# Mutating a minibinder against a Eubacteriales N-acetyltransferase domain-containing protein

The target is an N-acetyltransferase domain-containing protein from Eubacteriales.

Target sequence: MEIRQANRRERKLMKKLYLRAFPKAERKPFSAMCRMAAKGMMEMLVIADQGYLVGLAITARYKDLVLLDYFAVSEVFRGQNYGSRALEMLKKRYEDKRFLLEIETPDEKASNQIQRVHRKNFYLRGGMQETGIRISLCGVPMELMSDGKDVSFEEYHDIYKYAVNPVFARKVVLIGKDVK

Starting binder sequence: MKLNGKKKKVLLKSKNGDYAEVYREGDKLYFKLSVLPKWSKADATGKSDEELIELVMRAFDFDEVV

All structures and binding outcomes described here come from computation, and none has been measured.

## Round 1: D43Y

D43Y is worth a look, because it is predicted to impair binding. The binder's D43, on strand 4, rests against the target's loop residue Q80 and makes a backbone hydrogen bond to it. Tyrosine offers the same backbone, so its bulky ring may be the trouble, but the variant cannot be placed reliably enough to tell. The starting design remains the running best.

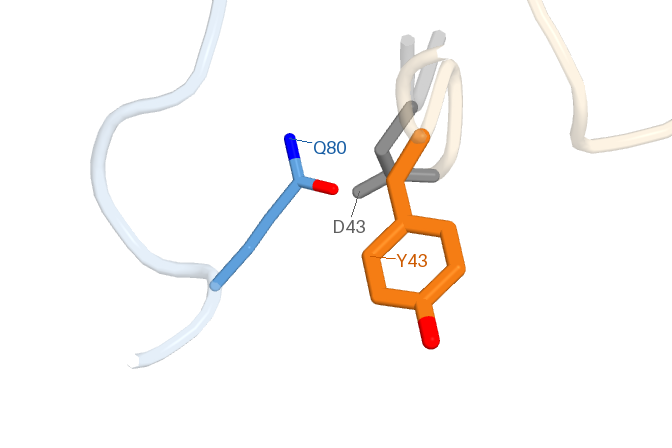
D43Y beside target Q80, with the old side chain in gray, the new one in orange and target residues in blue. Each close-up shows one of several predicted models, with close polar atoms joined by dashes; the description keeps to bonds found in a majority of the models.

## Round 2: L55F

Here the binder carries L55F, and it underperforms the running best in predicted binding. L55, on the binder's helix 1, lies against the target's E75. Phenylalanine is also hydrophobic, but its larger, rigid ring may fit this space less well. The variant's pose is uncertain, and leucine stays.

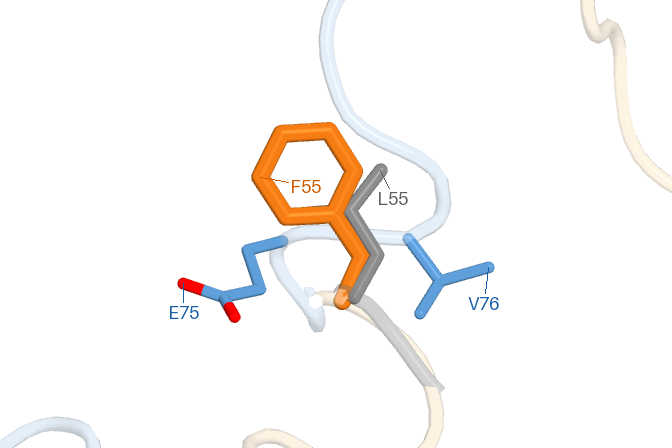
L55F laid onto the earlier design's pose, with target E75 and V76.

## Round 3: A42E

In terms of predicted binding, A42E is a step backward. The binder's A42, on strand 4, sets its methyl group against the target's F77. Glutamate brings extra length and a charge to this nonpolar contact, and either could be costly. No dependable pose emerges, and the mutation is dropped.

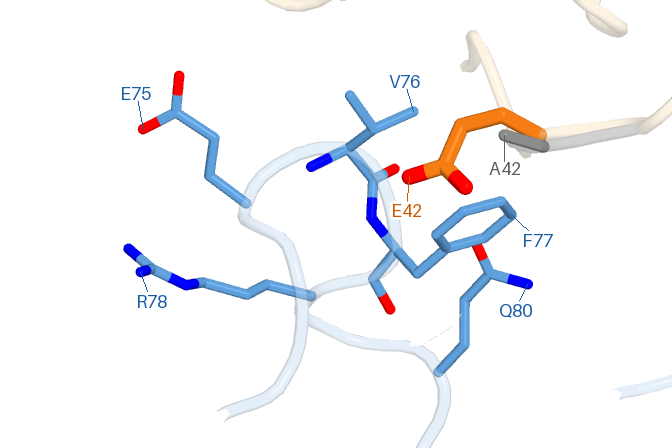
A42E laid onto the earlier design's pose, with target E75, V76, F77, R78 and Q80.

## Round 4: D18I

It would seem that D18I leaves predicted affinity lower. D18, on the binder's strand 2, forms a salt bridge with the target's K16. Isoleucine cannot pair with a charge, which is a plausible cause, although the variant's placement is unresolved. Aspartate is kept.

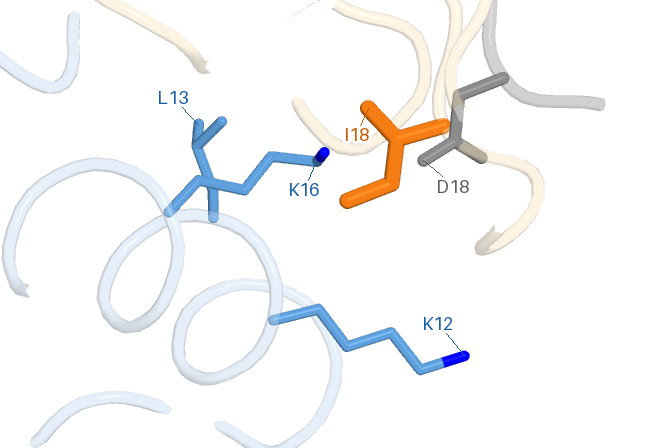
D18I with target K12, L13 and K16.

## Round 5: S40D

Computationally, the binder carrying S40D binds unfavorably compared with the running best. Its S40, on strand 4, sits against the target's Y52. Aspartate is larger and charged, and may be harder to shield from water beside an aromatic ring. There is no trustworthy pose to confirm this, and serine remains.

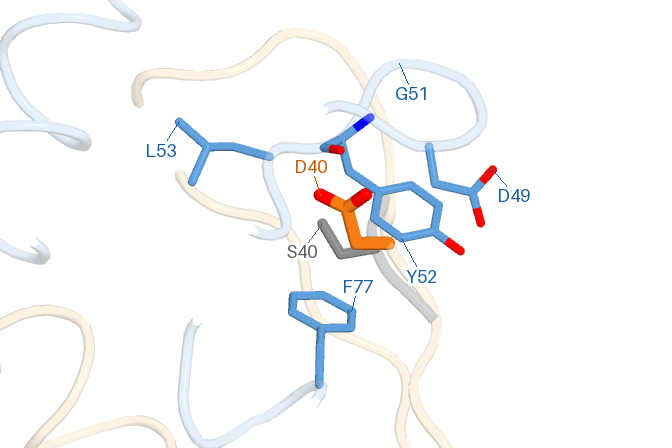
S40D laid onto the earlier design's pose, with target D49, G51, Y52, L53 and F77.

## Round 6: D43K

D43K leaves predicted binding about unchanged. It reverses the charge of the binder residue that meets the target's Q80, which suggests that the negative charge is not essential. A flexible lysine may be easier to accommodate than the tyrosine of round 1, but its pose is also in doubt. The running best keeps D43.

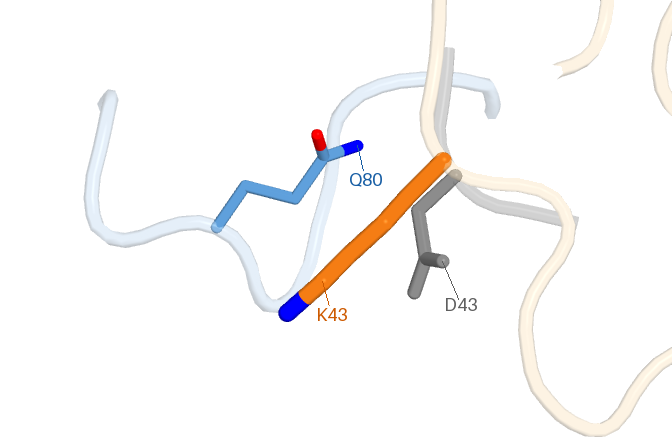
D43K beside target Q80.

## Round 7: L36I

L36I is worth a look, because it barely moves predicted binding. L36, in a binder loop, leans on the target's helical residue L13. Isoleucine keeps that hydrophobic contact and also reaches the target's E10, while the binder's A42 picks up the target's V76. Extra contacts evidently need not bring a predicted gain, and the mutation is not carried forward.

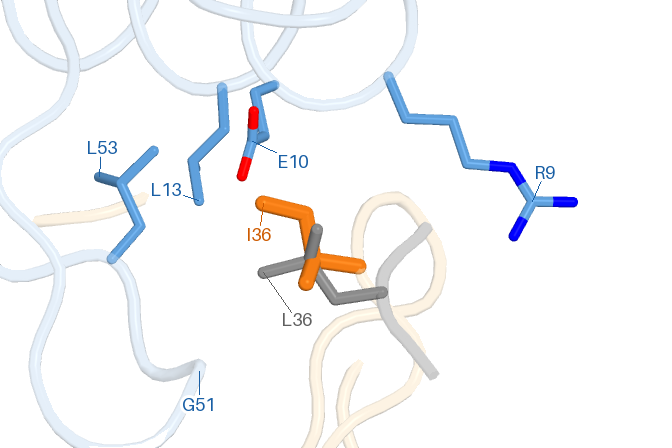
L36I with target R9, E10, L13, G51 and L53.

## Round 8: K41Y

This variant carries K41Y and is predicted to bind less well than the running best. The binder's K41, on strand 4, makes a backbone hydrogen bond to Y52, which lies on a target strand. Tyrosine could make the same bond in principle, so the old contact does not explain the loss, and the new arrangement is uncertain. Lysine stays.

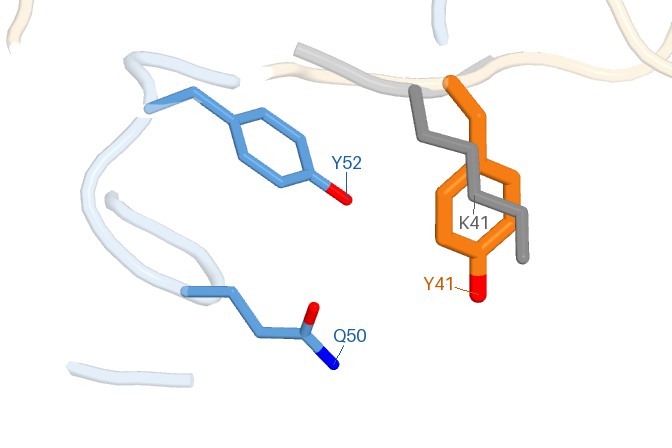
K41Y with target Q50 and Y52.

## Round 9: N16Q

For predicted binding, N16Q is a step back from the running best. N16, in a binder loop, only grazes the target's K16, and glutamine carries the same amide one carbon farther out. So marginal a contact offers no explanation, and the variant does not settle into a reliable pose. It is set aside.

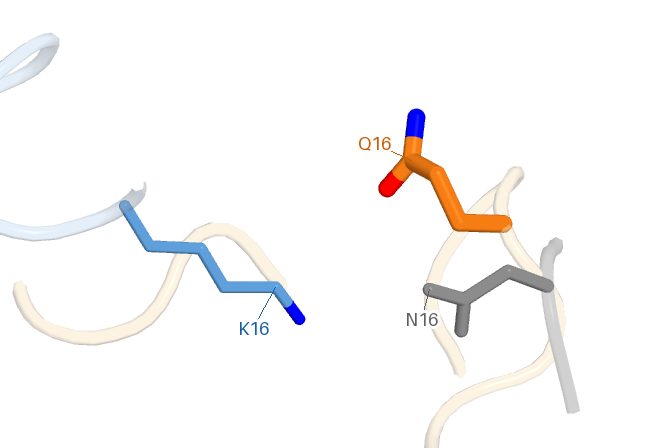
The binder's N16Q beside the target's K16.

## Round 10: A42M

A42M appears to leave computed affinity lower. Methionine would keep the binder's contact with the target's F77 nonpolar, yet it fares worse than alanine, as glutamate did. Limited room would account for both results, though again the pose is unclear. Alanine is retained.

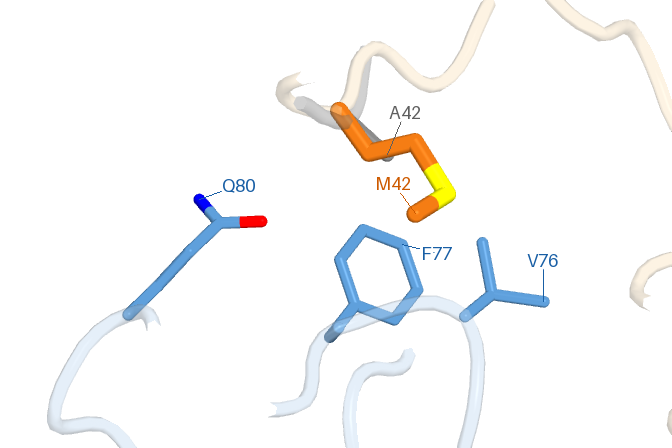
A42M laid onto the earlier design's pose, with target V76, F77 and Q80.

## Round 11: F60Y

Computationally, the binder carrying F60Y binds favorably compared with the running best. F60, on the binder's helix 1, only brushes the target's L13, K16, S74 and V76. Tyrosine nestles against L13, L17 and V76 and forms a hydrogen bond with S74. Elsewhere, the binder's L36 gains contact with the target's E10.

This part of the target offers hydrophobic side chains next to a serine, a good match for a ring tipped with a hydroxyl. The hydrogen bond may hold the ring where it can pack closely. The F60Y design becomes the running best.

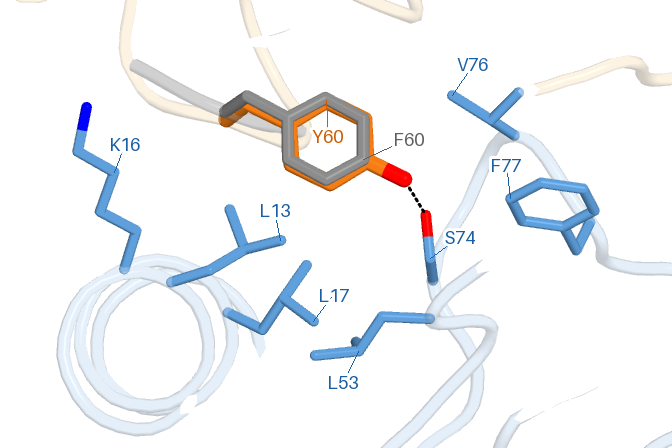
F60Y with target L13, K16, L17, L53, S74, V76 and F77.

## Round 12: K41N

K41N weakens predicted binding. In the running best, which now contains Y60, the binder's K41 lies against the target's Y52. Asparagine keeps that contact and adds a hydrogen bond to Y52, so the contacts do not account for the decline. A new hydrogen bond can fail to pay, since polar groups give up water to form it. K41 is kept.

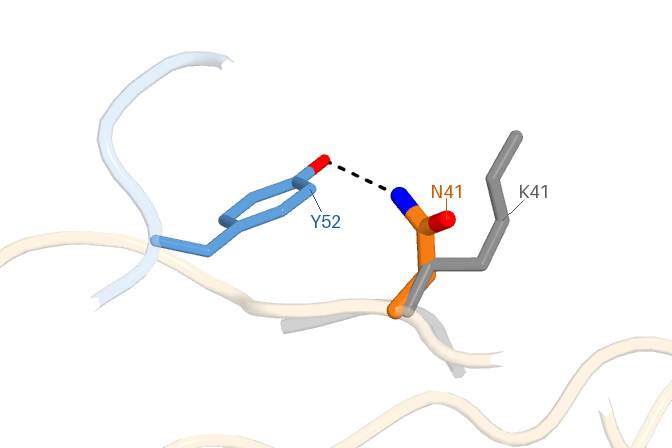
K41N beside target Y52.

## Round 13: K41A

K41A is of interest because it is expected to impair binding. Alanine still touches the target's Y52, leaving no obvious missing contact. Tyrosine, asparagine and alanine all lack lysine's positive charge and long, flexible chain, so either feature may matter at this binder position. The running best is unchanged.

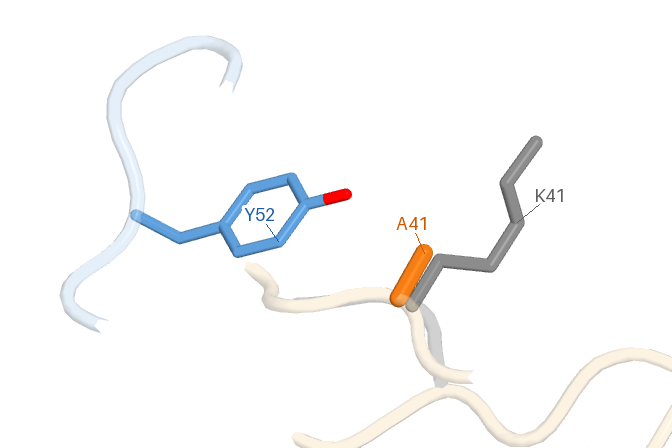
K41A beside target Y52.

## Round 14: A42I

With A42I, the binder underperforms the running best in modelled binding. Isoleucine puts a branched side chain where alanine meets the target's F77, and the resulting pose is unreliable. Charged, flexible nonpolar and branched replacements have now all lost ground. Each is larger than alanine, which points to a tight space, and A42 stays.

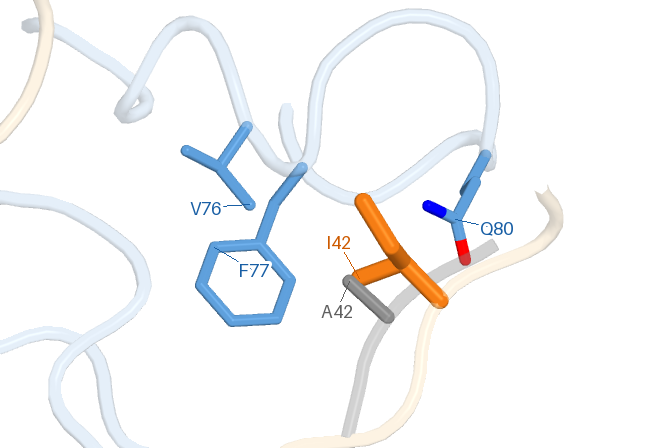
A42I with target V76, F77 and Q80.

## Round 15: D61Q

In terms of predicted binding, D61Q is an improvement over the running best. The binder's loop residue D61 has by now only a glancing contact with the target's K16. Glutamine forms a hydrogen bond to the backbone of that lysine. It reaches farther than aspartate and its amide can donate a hydrogen bond, which may be worth more than a negative charge that makes no salt bridge. Q61 joins Y60 in the running best.

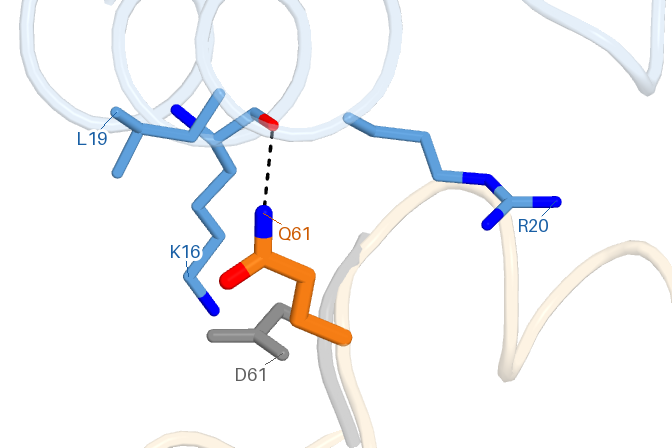
D61Q with target K16, L19 and R20.

## Round 16: K38V

It would seem that K38V leaves predicted affinity much higher. K38, in a binder loop, scarcely reaches the target's G51, whereas valine sits against the target's Y52. The binder's D43 also regains the backbone hydrogen bond to the target's Q80 that it had at the start.

A compact hydrophobic side chain suits an aromatic neighbor and has less freedom to lose on binding than lysine. The restored bond hints that strand 4 is also better seated. V38 is carried forward with Y60 and Q61.

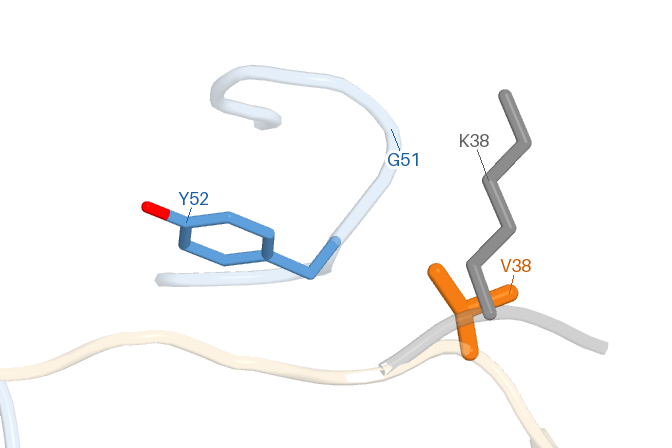
K38V with target G51 and Y52.

## Round 17: Y60E

Computationally, the binder carrying Y60E binds far less favorably than the running best. Its Y60 lies against the target's L13, L17 and V76 and hydrogen bonds to S74. Glutamate could accept a hydrogen bond, but it removes the ring and would put a charge among hydrophobic side chains, a likely reason for the large drop. No credible pose is found, and tyrosine stays.

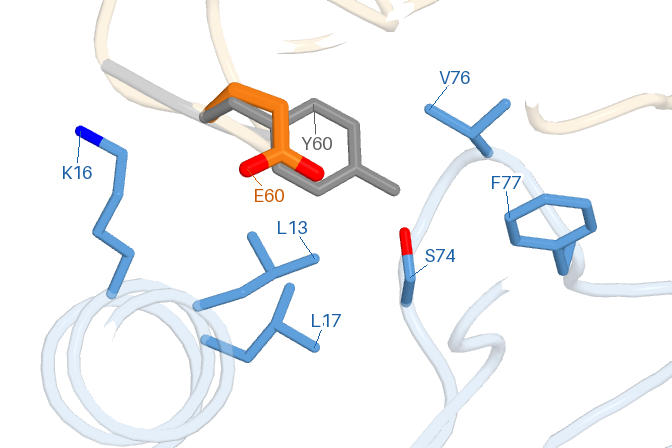
Y60E laid onto the earlier design's pose, with target L13, K16, L17, S74, V76 and F77.

## The final design

The best design overall comes from round 16 and carries K38V/F60Y/D61Q. It is predicted to bind far better than the starting design, and its interface is modelled with confidence.

Final binder sequence: MKLNGKKKKVLLKSKNGDYAEVYREGDKLYFKLSVLPVWSKADATGKSDEELIELVMRAYQFDEVV

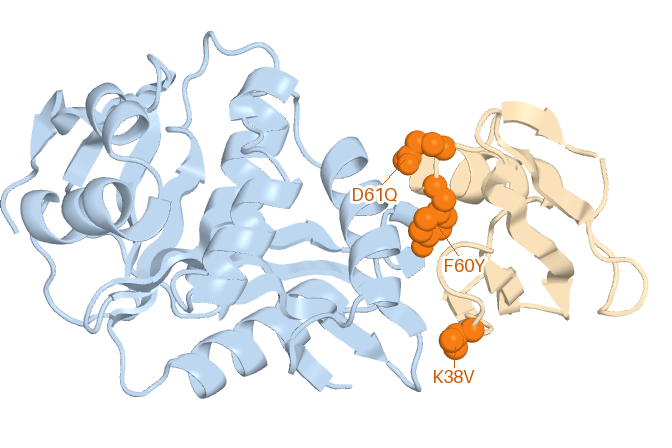
The final complex, with the target in pale blue, the binder in pale orange and the side chains that differ from the start as orange spheres.

## What this target wants from a binder

The predictions favor nonpolar cover for the target's L13, L17, V76 and F77. Tyrosine at binder position 60 covers the first three and hydrogen bonds to the target's S74, while glutamate there is heavily penalized. The binder's L33, V35 and L36 add cover at L13, and its F31 meets V76 and F77, though of these four only position 36 is tested, and it tolerates isoleucine. Position 42, against F77, does best with the small alanine.

Around the target's Y52, the predictions favor a compact hydrophobic valine at binder position 38, serine over aspartate at 40, and lysine over tyrosine, asparagine or alanine at 41. Backbone hydrogen bonds from binder positions 41 and 43 tie strand 4 to the target's Y52 and Q80. Position 43 accepts aspartate or lysine about equally.

Among the polar contacts, the predictions favor keeping the binder's D18 for its salt bridge with the target's K16. The binder's R58 pairs with the target's E75 but also lies near the like-charged R20, and is untested. Glutamine is preferred to aspartate at binder position 61, although its hydrogen bond is not evident in the final model, and asparagine is preferred to glutamine at 16.

The changes the predictions disfavor most consistently are added bulk at binder position 42 and loss of lysine at 41. They also advise against aromatic rings at 43 or 55 and against negative charge at 40, 42 or 60, where the binder meets the target's aromatic and hydrophobic side chains.